Interviewer: The target is the nitrite reductase (NAD(P)H) small subunit from Citricoccus: MTLTAVHPATQPATSATHATTDWQPVCPLEALEPLWAEAALVDHVQVAVVRLPSDEVVAVSHWDPYAKAHVMARGIVGSRGGRPTLTSPLHKQVYDLATGECLTDPALRLATFPVRVRDGIVAVGRHEQAA

The starting antibody Fv, numbered sequentially along each chain, is: VH: QVQLQQSGAELVKPGASVKLSCKASGYTSPFDTFYWVKQRPGQGLEWIGEIRLSNGETNFNEKFKSKATLTVDKSSSTAYMQLSSLTSEDSAVYYCTRRHFFKYWGQGTLVTVSA VL: DIQMTQSPASLSVSVGETVTITCRASENVDWHLAWYQQKQGKSPQLLVYATSYLADGVPSRFSGSGSGTQYSLKINSLQSEDFGSYYCQHRFGRAPTFGGGTKLEIK

Modelled complex:
Amino acid sequence: MTLTAVHPATQPATSATHATTDWQPVCPLEALEPLWAEAALVDHVQVAVVRLPSDEVVAVSHWDPYAKAHVMARGIVGSRGGRPTLTSPLHKQVYDLATGECLTDPALRLATFPVRVRDGIVAVGRHEQAA
Amino acid sequence: QVQLQQSGAELVKPGASVKLSCKASGYTSPFDTFYWVKQRPGQGLEWIGEIRLSNGETNFNEKFKSKATLTVDKSSSTAYMQLSSLTSEDSAVYYCTRRHFFKYWGQGTLVTVSA
Amino acid sequence: DIQMTQSPASLSVSVGETVTITCRASENVDWHLAWYQQKQGKSPQLLVYATSYLADGVPSRFSGSGSGTQYSLKINSLQSEDFGSYYCQHRFGRAPTFGGGTKLEIK
């Protein structure tokens, strides 16, 4: 489920090997709610975009590797030991939003994506961050 | 600068229906939700329900599910709440709000149900 | 539904004092806790969101804290404009509910 209609604002994604992150604008920061996840389509990948109360924005894969479904943007934002987390809506798997690590099953990980906020606009890198 | 303008006070008879409106202006997310809150005189706040502007999906407090009907008009960014089969228990101020943490509040609409 | 139990129901204090209002949730609401202020005759206004973050324009004498099922709103050095009613609310899941409120009266 997505609440934001997102289209690539630039040319098709460039090569994954470029030194400068290829940024896709997704939405204004004001369009995101604190402690809430929204689904976005970044290039051809479904991404869950989460605004934290500090106005830091993080992005992880919408694909829940445990449930094998695109559901993470419907998850519950929370914290464990000061670490921001996203809990799957279908199962109890809890993922660290900074690292993608599953705290309830160390064999599982969400892909994470770089995020930039400039002039009130949230942009997500077209390529996931290395694990 | 989001602003929520609610419709004016209503004086109605028991058994009637009333339709309240809440118009949003300023910045509006296409995924924004309108929330409705009831406050009886001298009492606390009760959440009634919510409706998403983009697709009309609703969620209700079970207490109000048969009392309130929520609709939206996307083109005018306006939410509506119809209250049916009014009784004296429905006399209250009704607020609309927006955002997950109710950041924006309308000025409230007083509904008075009197024979 | 998650029930919110707020205490005290009312409190009389003098300007300059420190006030703490508490809110207990029947279940863990994990960061998803807000506080609202309502002055008589006015709409409620958001004071604190996500447990401890102040809404825009809220003076720093207000602070929120808590975790799990126990949350507090603290007002340091109370000012005359702070009297009114205060409500906690959880935003955890789909059916937000409010605490019963605390009426803060200035002696």

Designer: Every structure and binding outcome here comes from computation, not from measurement.

Interviewer: The first step is heavy-chain F31K. How would you describe its impact on binding?

Designer: Strongly negative, the prediction says. F31, in CDR-H1, only grazes the target's E38, and with lysine the complex cannot be placed reliably. So faint a contact doesn't explain the drop. The starting sequence remains our working design.

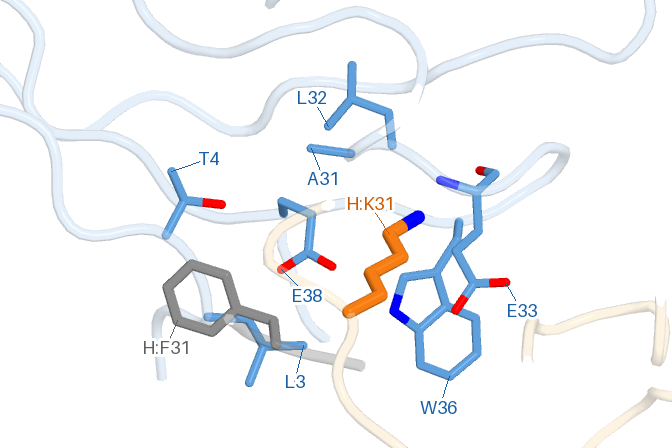
Heavy-chain F31K laid onto the earlier pose near target A31, L32 and E38, with the old side chain gray, the new one orange and target residues blue. Only one of the repeated predictions is pictured each time, with dashes for its possible hydrogen bonds; the text counts only contacts that most of the models share.

Interviewer: Would heavy-chain R52G bind better or worse than the working design?

Designer: Far worse, as modelled, and again no trustworthy pose emerges. R52, in CDR-H2, has no consistent contact with the target at this stage, so the cause is unclear. Glycine might loosen the loop. We keep arginine.

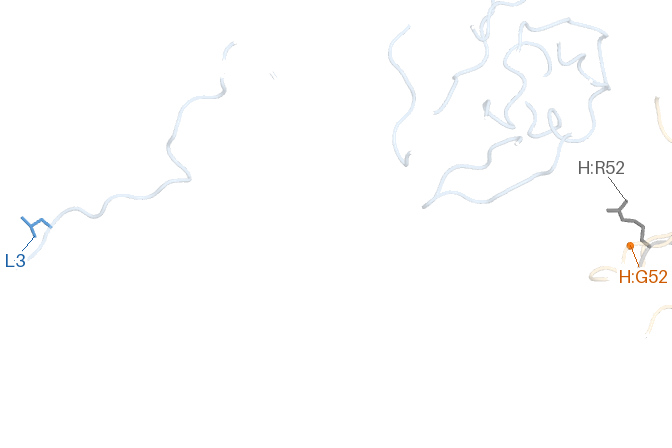
Heavy-chain R52G, with target L3.

Interviewer: How does binding shift, if at all, with heavy-chain H100P?

Designer: It is predicted to shift upward. In CDR-H3, H100 lies against target E33 and W36 and hydrogen-bonds to E33 through its backbone. Proline only brushes E33, but the pose moves. Heavy-chain F31 reaches target L32, heavy-chain F101 leaves L35 and gains E33, and light-chain R91 forms a salt bridge with E33. Proline restricts the backbone, which may favor this new seating. H100P joins the working design.

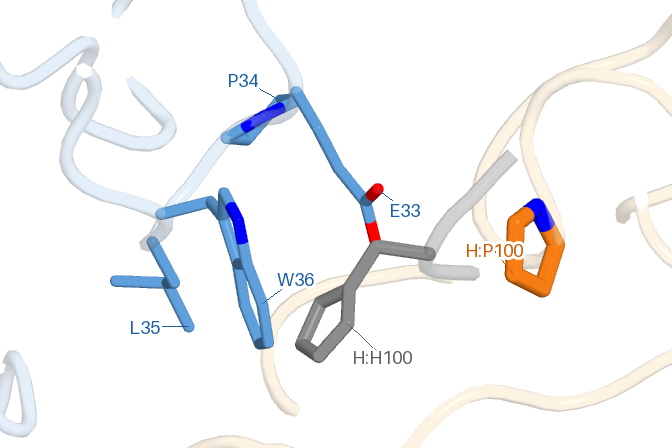
Heavy-chain H100P, with target E33, P34, L35 and W36.

Interviewer: Rank heavy-chain F31W plus light-chain Y53L against the working design. Which binds more strongly?

Designer: The working design, by prediction, so it stays. F31 now rests against target V26, C27, L32 and E38. Tryptophan keeps all but V26 and adds a hydrogen bond to the A39 backbone. In CDR-L2, leucine touches target P53 just as tyrosine does. These contacts offer no clear explanation, and either change could be responsible.

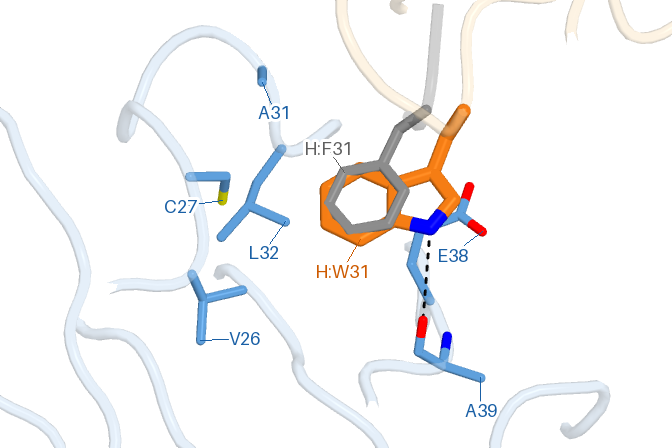
Heavy-chain F31W, with target V26, C27, A31, L32, E38 and A39.

Interviewer: What impact does light-chain D30N have?

Designer: A very negative one, most likely. D30, in CDR-L1, sits against target G78, whereas asparagine merely skims I76. Its neighbor, light-chain W31, also loses target L35 and P53. The side chains are similar in size, so the aspartate's charge may help position this loop. D30 stays.

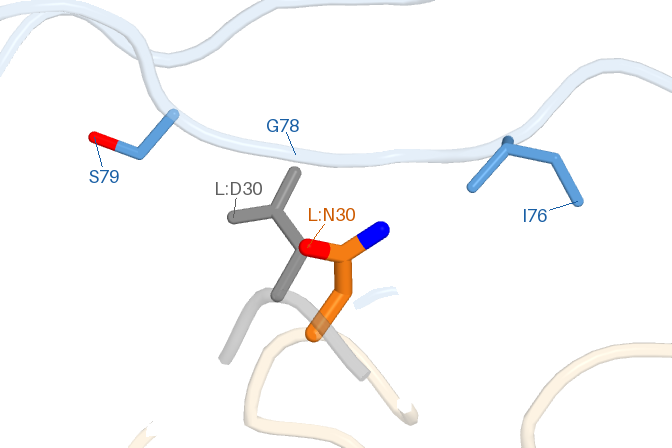
Light-chain D30N, with target I76, G78 and S79.

Interviewer: Would heavy-chain F101L bind better or worse?

Designer: Better, according to the prediction. F101 leans on target E33. Leucine meets P34 and hydrogen-bonds to E33 through its backbone, while heavy-chain P100 gains target A31. A smaller hydrophobic side chain may let CDR-H3 settle more closely against this stretch. We carry F101L forward alongside H100P.

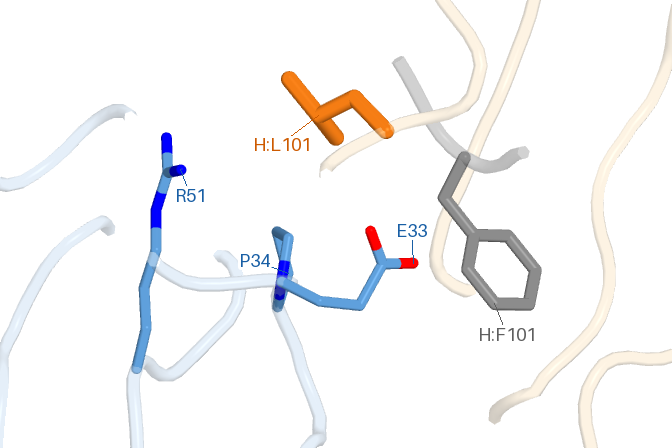
Heavy-chain F101L, with target E33, P34 and R51.

Interviewer: How does binding shift with light-chain H32M and Y53S together?

Designer: Sharply downward in the model. H32, in CDR-L1, touches target L35 and hydrogen-bonds to the V77 backbone. Methionine touches both but loses the bond, and serine lets go of target P53. Light-chain W31 also loses L35 and P53, and light-chain A50 loses L35. The light chain's hydrophobic grip seems to loosen, though I can't divide the blame. Neither change is kept.

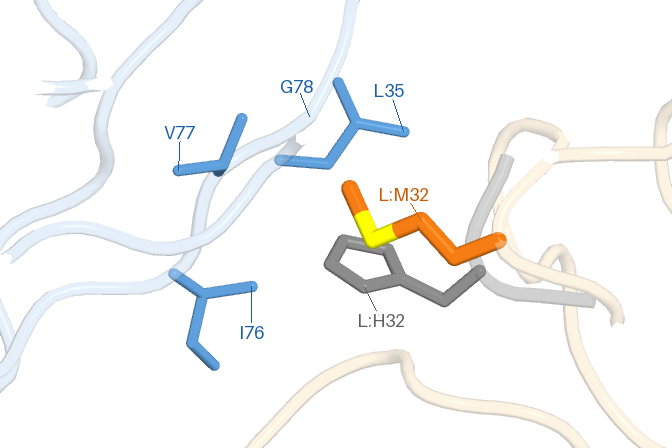
Light-chain H32M, with target L35, I76, V77 and G78.

Interviewer: Which ranks higher, the working design or a variant with heavy-chain R99F and light-chain R94Y?

Designer: The working design is expected to bind far more strongly, so we keep it. R99, in CDR-H3, lies along target E33 and W36 and forms a salt bridge with E38. Phenylalanine preserves the packing but cannot pair with a charge. In CDR-L3, R94 rests on W36, while tyrosine just grazes target R74. Light-chain R91 gains W36, and heavy-chain Y27 loses target P28. Removing positive charge near an acidic surface is a plausible cause, but this step doesn't separate the changes.

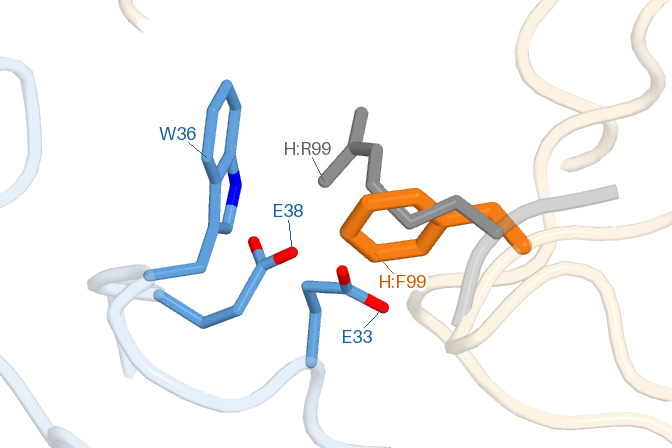
Heavy-chain R99F, with target E33, W36 and E38.

Interviewer: How would you describe the impact of heavy-chain R52V with light-chain Y53F?

Designer: Negative, most likely. By now R52 has a salt bridge with target E38. Valine makes no lasting contact, and heavy-chain R99 loses its own bridge to E38. Phenylalanine still covers target P53. That points toward the lost charge pairing, without clearing Y53F. We take neither.

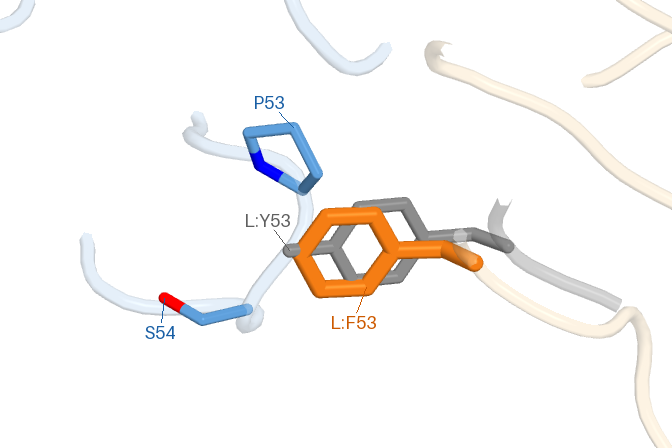
Light-chain Y53F, with target P53 and S54.

Interviewer: Would light-chain F92Y plus A95Q bind better or worse?

Designer: Better, as computed. Both are in CDR-L3. Tyrosine rests on target I76 as phenylalanine does, and neither alanine nor glutamine at 95 engages the target consistently. Elsewhere, heavy-chain F102 gains target E33. The benefit may be indirect, and neither change can claim it alone. Both enter the working design.

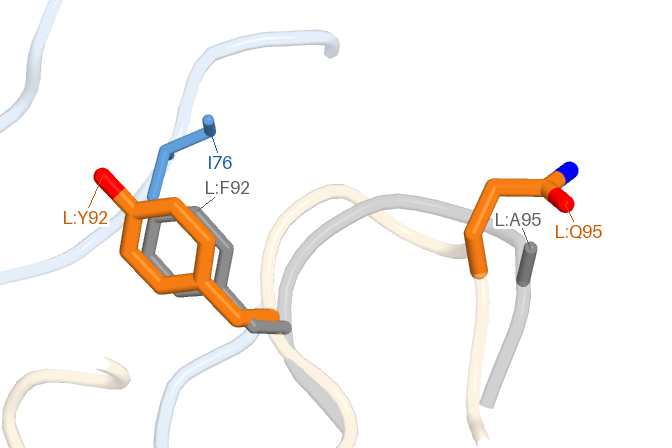
Light-chain F92Y and A95Q, with target I76.

Interviewer: Does binding shift with light-chain H32Y?

Designer: It falls steeply in the prediction. Tyrosine keeps histidine's hydrogen bond to the target's V77 backbone, adds one to the L35 backbone, and reaches W36 and I76. Light-chain R91 also gains W36. But the heavy chain rearranges: F31 loses target A31, R99 loses E33, and L101 trades P34 for packing against E33. The larger ring may gain local contacts at the expense of the overall fit. H32 stays.

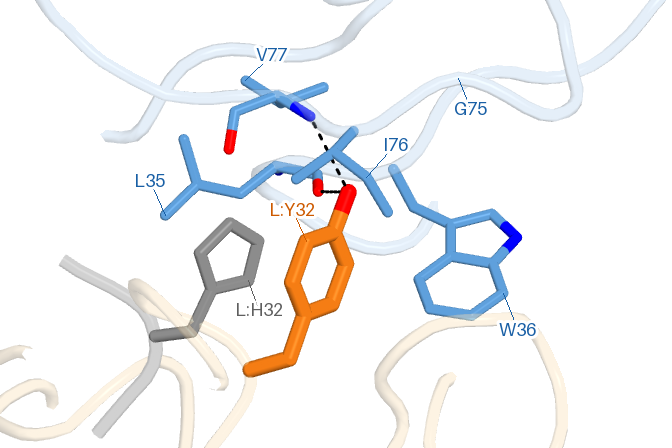
Light-chain H32Y, with target L35, W36, G75, I76 and V77.

Interviewer: Rank heavy-chain F31S against the working design.

Designer: The working design is predicted to be much stronger, and it stands. F31 covers target C27, A31, L32 and E38, while serine scarcely reaches A31. Heavy-chain P100 also loses A31, and heavy-chain F102 loses E33. A small polar side chain probably leaves this largely hydrophobic patch unfilled.

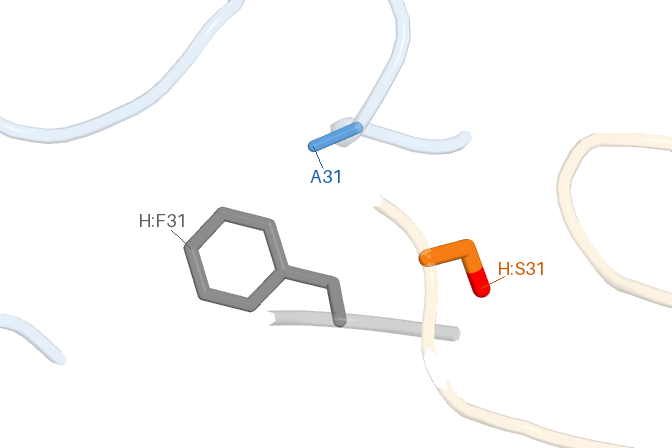
Heavy-chain F31S, with the old binder laid onto the new pose beside target A31.

Interviewer: What is the impact of light-chain D30N on the current working design?

Designer: Negative, the model suggests. D30 now both touches target G78 and hydrogen-bonds to the S79 backbone, while asparagine only brushes V77. Light-chain W31 again loses L35 and P53, and heavy-chain F102 loses E33. The repeated effect on W31 supports the idea that aspartate positions the loop, so we retain it.

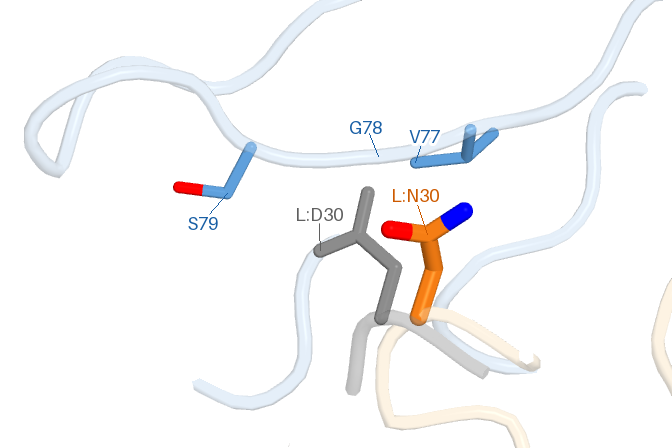
Light-chain D30N, with target V77, G78 and S79.

Interviewer: Would heavy-chain K103Y bind better or worse?

Designer: Worse, by prediction. Neither residue at this CDR-H3 position holds a contact with the target, so the effect looks indirect. Heavy-chain R99 swaps its packing against E33 and W36 for a salt bridge with E33, and heavy-chain P100 loses A31. New contacts from heavy-chain L101 to E33 and light-chain R91 to W36 apparently don't compensate. We keep lysine.

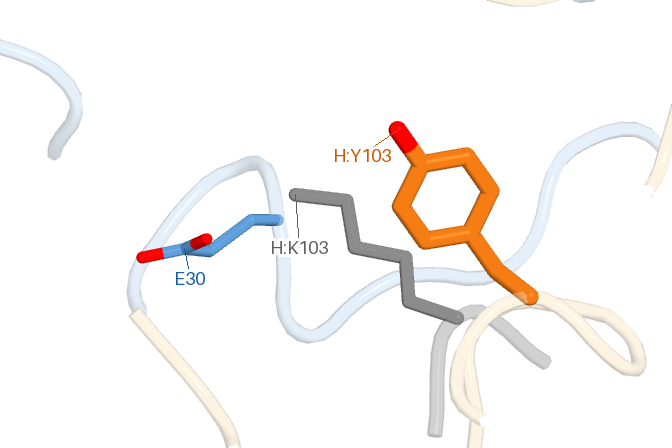
Heavy-chain K103Y, with target E30.

Interviewer: How does binding shift with heavy-chain R99F alone?

Designer: Far downward, as modelled. Phenylalanine keeps target E33 and W36 and adds L32, but the salt bridge to E38 disappears. Heavy-chain L101 gains packing against E33 as F102 loses it, and light-chain R91 gains W36. With this change isolated, I infer that extra packing cannot replace the charge here. R99 stays.

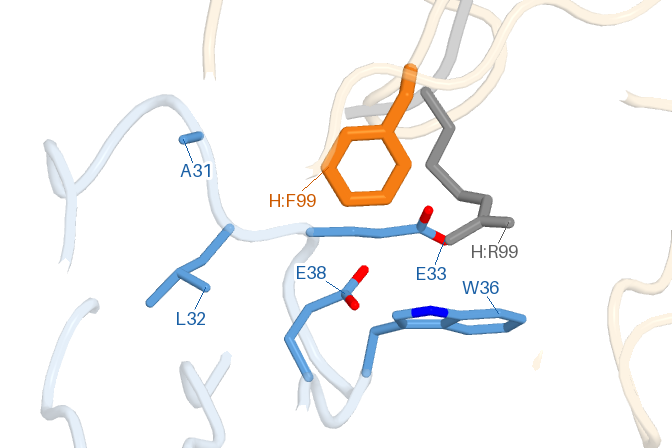
Heavy-chain R99F, with target A31, L32, E33, W36 and E38.

Interviewer: Which binds more strongly, heavy-chain F31I or the working design?

Designer: The working design is computed to be stronger, so it remains. Isoleucine holds target C27 and E38 but misses A31 and L32. Light-chain R91 gains packing against E33, while heavy-chain P100 loses A31 and F102 loses E33. The penalty is milder than with serine, suggesting that hydrophobicity helps but the ring's shape matters too.

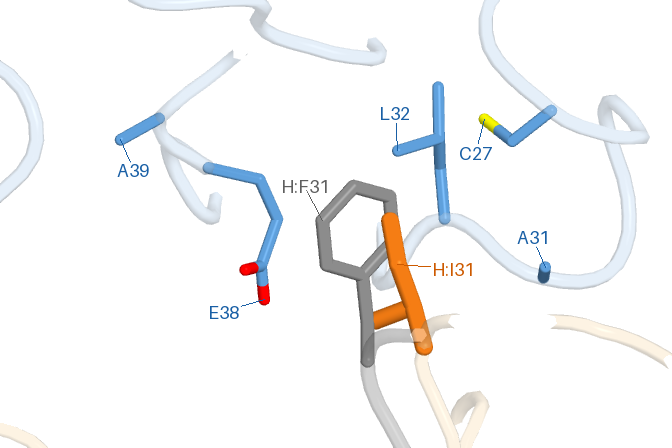
Heavy-chain F31I, with target C27, A31, L32, E38 and A39.

Interviewer: How would you describe the impact of heavy-chain R52I with heavy-chain L101F?

Designer: Strongly negative, most likely. Isoleucine gives up R52's salt bridge to target E38. Phenylalanine at 101 keeps P34 and the backbone bond to E33, but trades packing against E30 for E33. Heavy-chain R99 exchanges its packing on E33 and W36 for a bridge to E33, heavy-chain P100 loses A31, and light-chain R91 gains W36. Earlier steps favor both arginine at 52 and leucine at 101, so both changes may contribute. Neither is adopted.

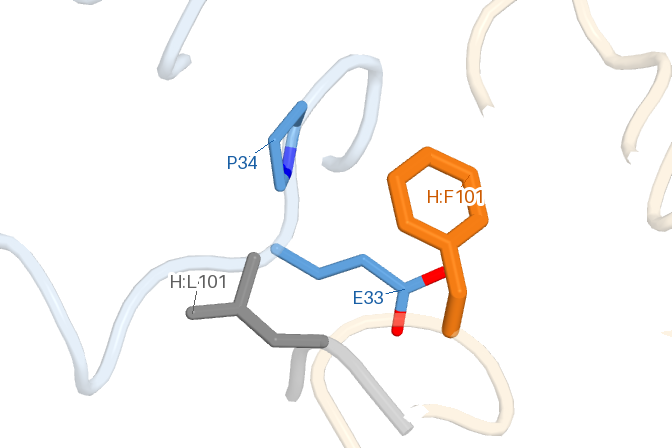
Heavy-chain L101F, with the old binder laid onto the new pose beside target E33 and P34.

Interviewer: Which design comes out best overall?

Designer: The one with heavy-chain H100P and F101L and light-chain F92Y and A95Q. It is predicted to bind far better than the start, with a confidently modelled interface: VH: QVQLQQSGAELVKPGASVKLSCKASGYTSPFDTFYWVKQRPGQGLEWIGEIRLSNGETNFNEKFKSKATLTVDKSSSTAYMQLSSLTSEDSAVYYCTRRPLFKYWGQGTLVTVSA VL: DIQMTQSPASLSVSVGETVTITCRASENVDWHLAWYQQKQGKSPQLLVYATSYLADGVPSRFSGSGSGTQYSLKINSLQSEDFGSYYCQHRYGRQPTFGGGTKLEIK

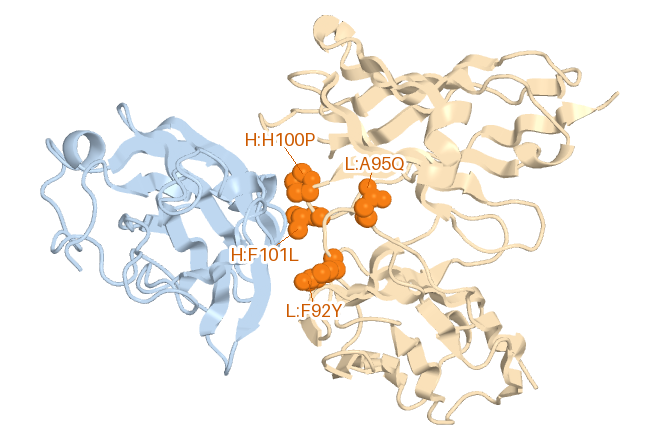
The whole final complex, with the target pale blue, the binder pale orange and side chains that differ from the start as orange spheres.

Interviewer: What does this target want from a binder?

Designer: The predictions favor positive charge facing its glutamates: heavy-chain R52 and R99 pair with E38, and light-chain R91 with E33. They favor phenylalanine at heavy-chain 31, over target C27, A31 and L32, and proline and leucine at heavy-chain 100 and 101, fitted along the target from E30 to P34.

On the light chain, they favor D30 and H32, which hydrogen-bond to the target backbone at S79 and V77. Between them, W31 covers target L35 and P53, helped by light-chain A50 and Y53. Light-chain Y92 meets I76 and R94 meets W36, although neither position is tested alone.

The predictions argue against removing the arginines that face E38, replacing heavy-chain F31, neutralizing light-chain D30 or putting a larger ring at light-chain 32. Even a residue without direct contact, such as heavy-chain K103, can matter, and added local contacts are no gain if the rest of the interface slips.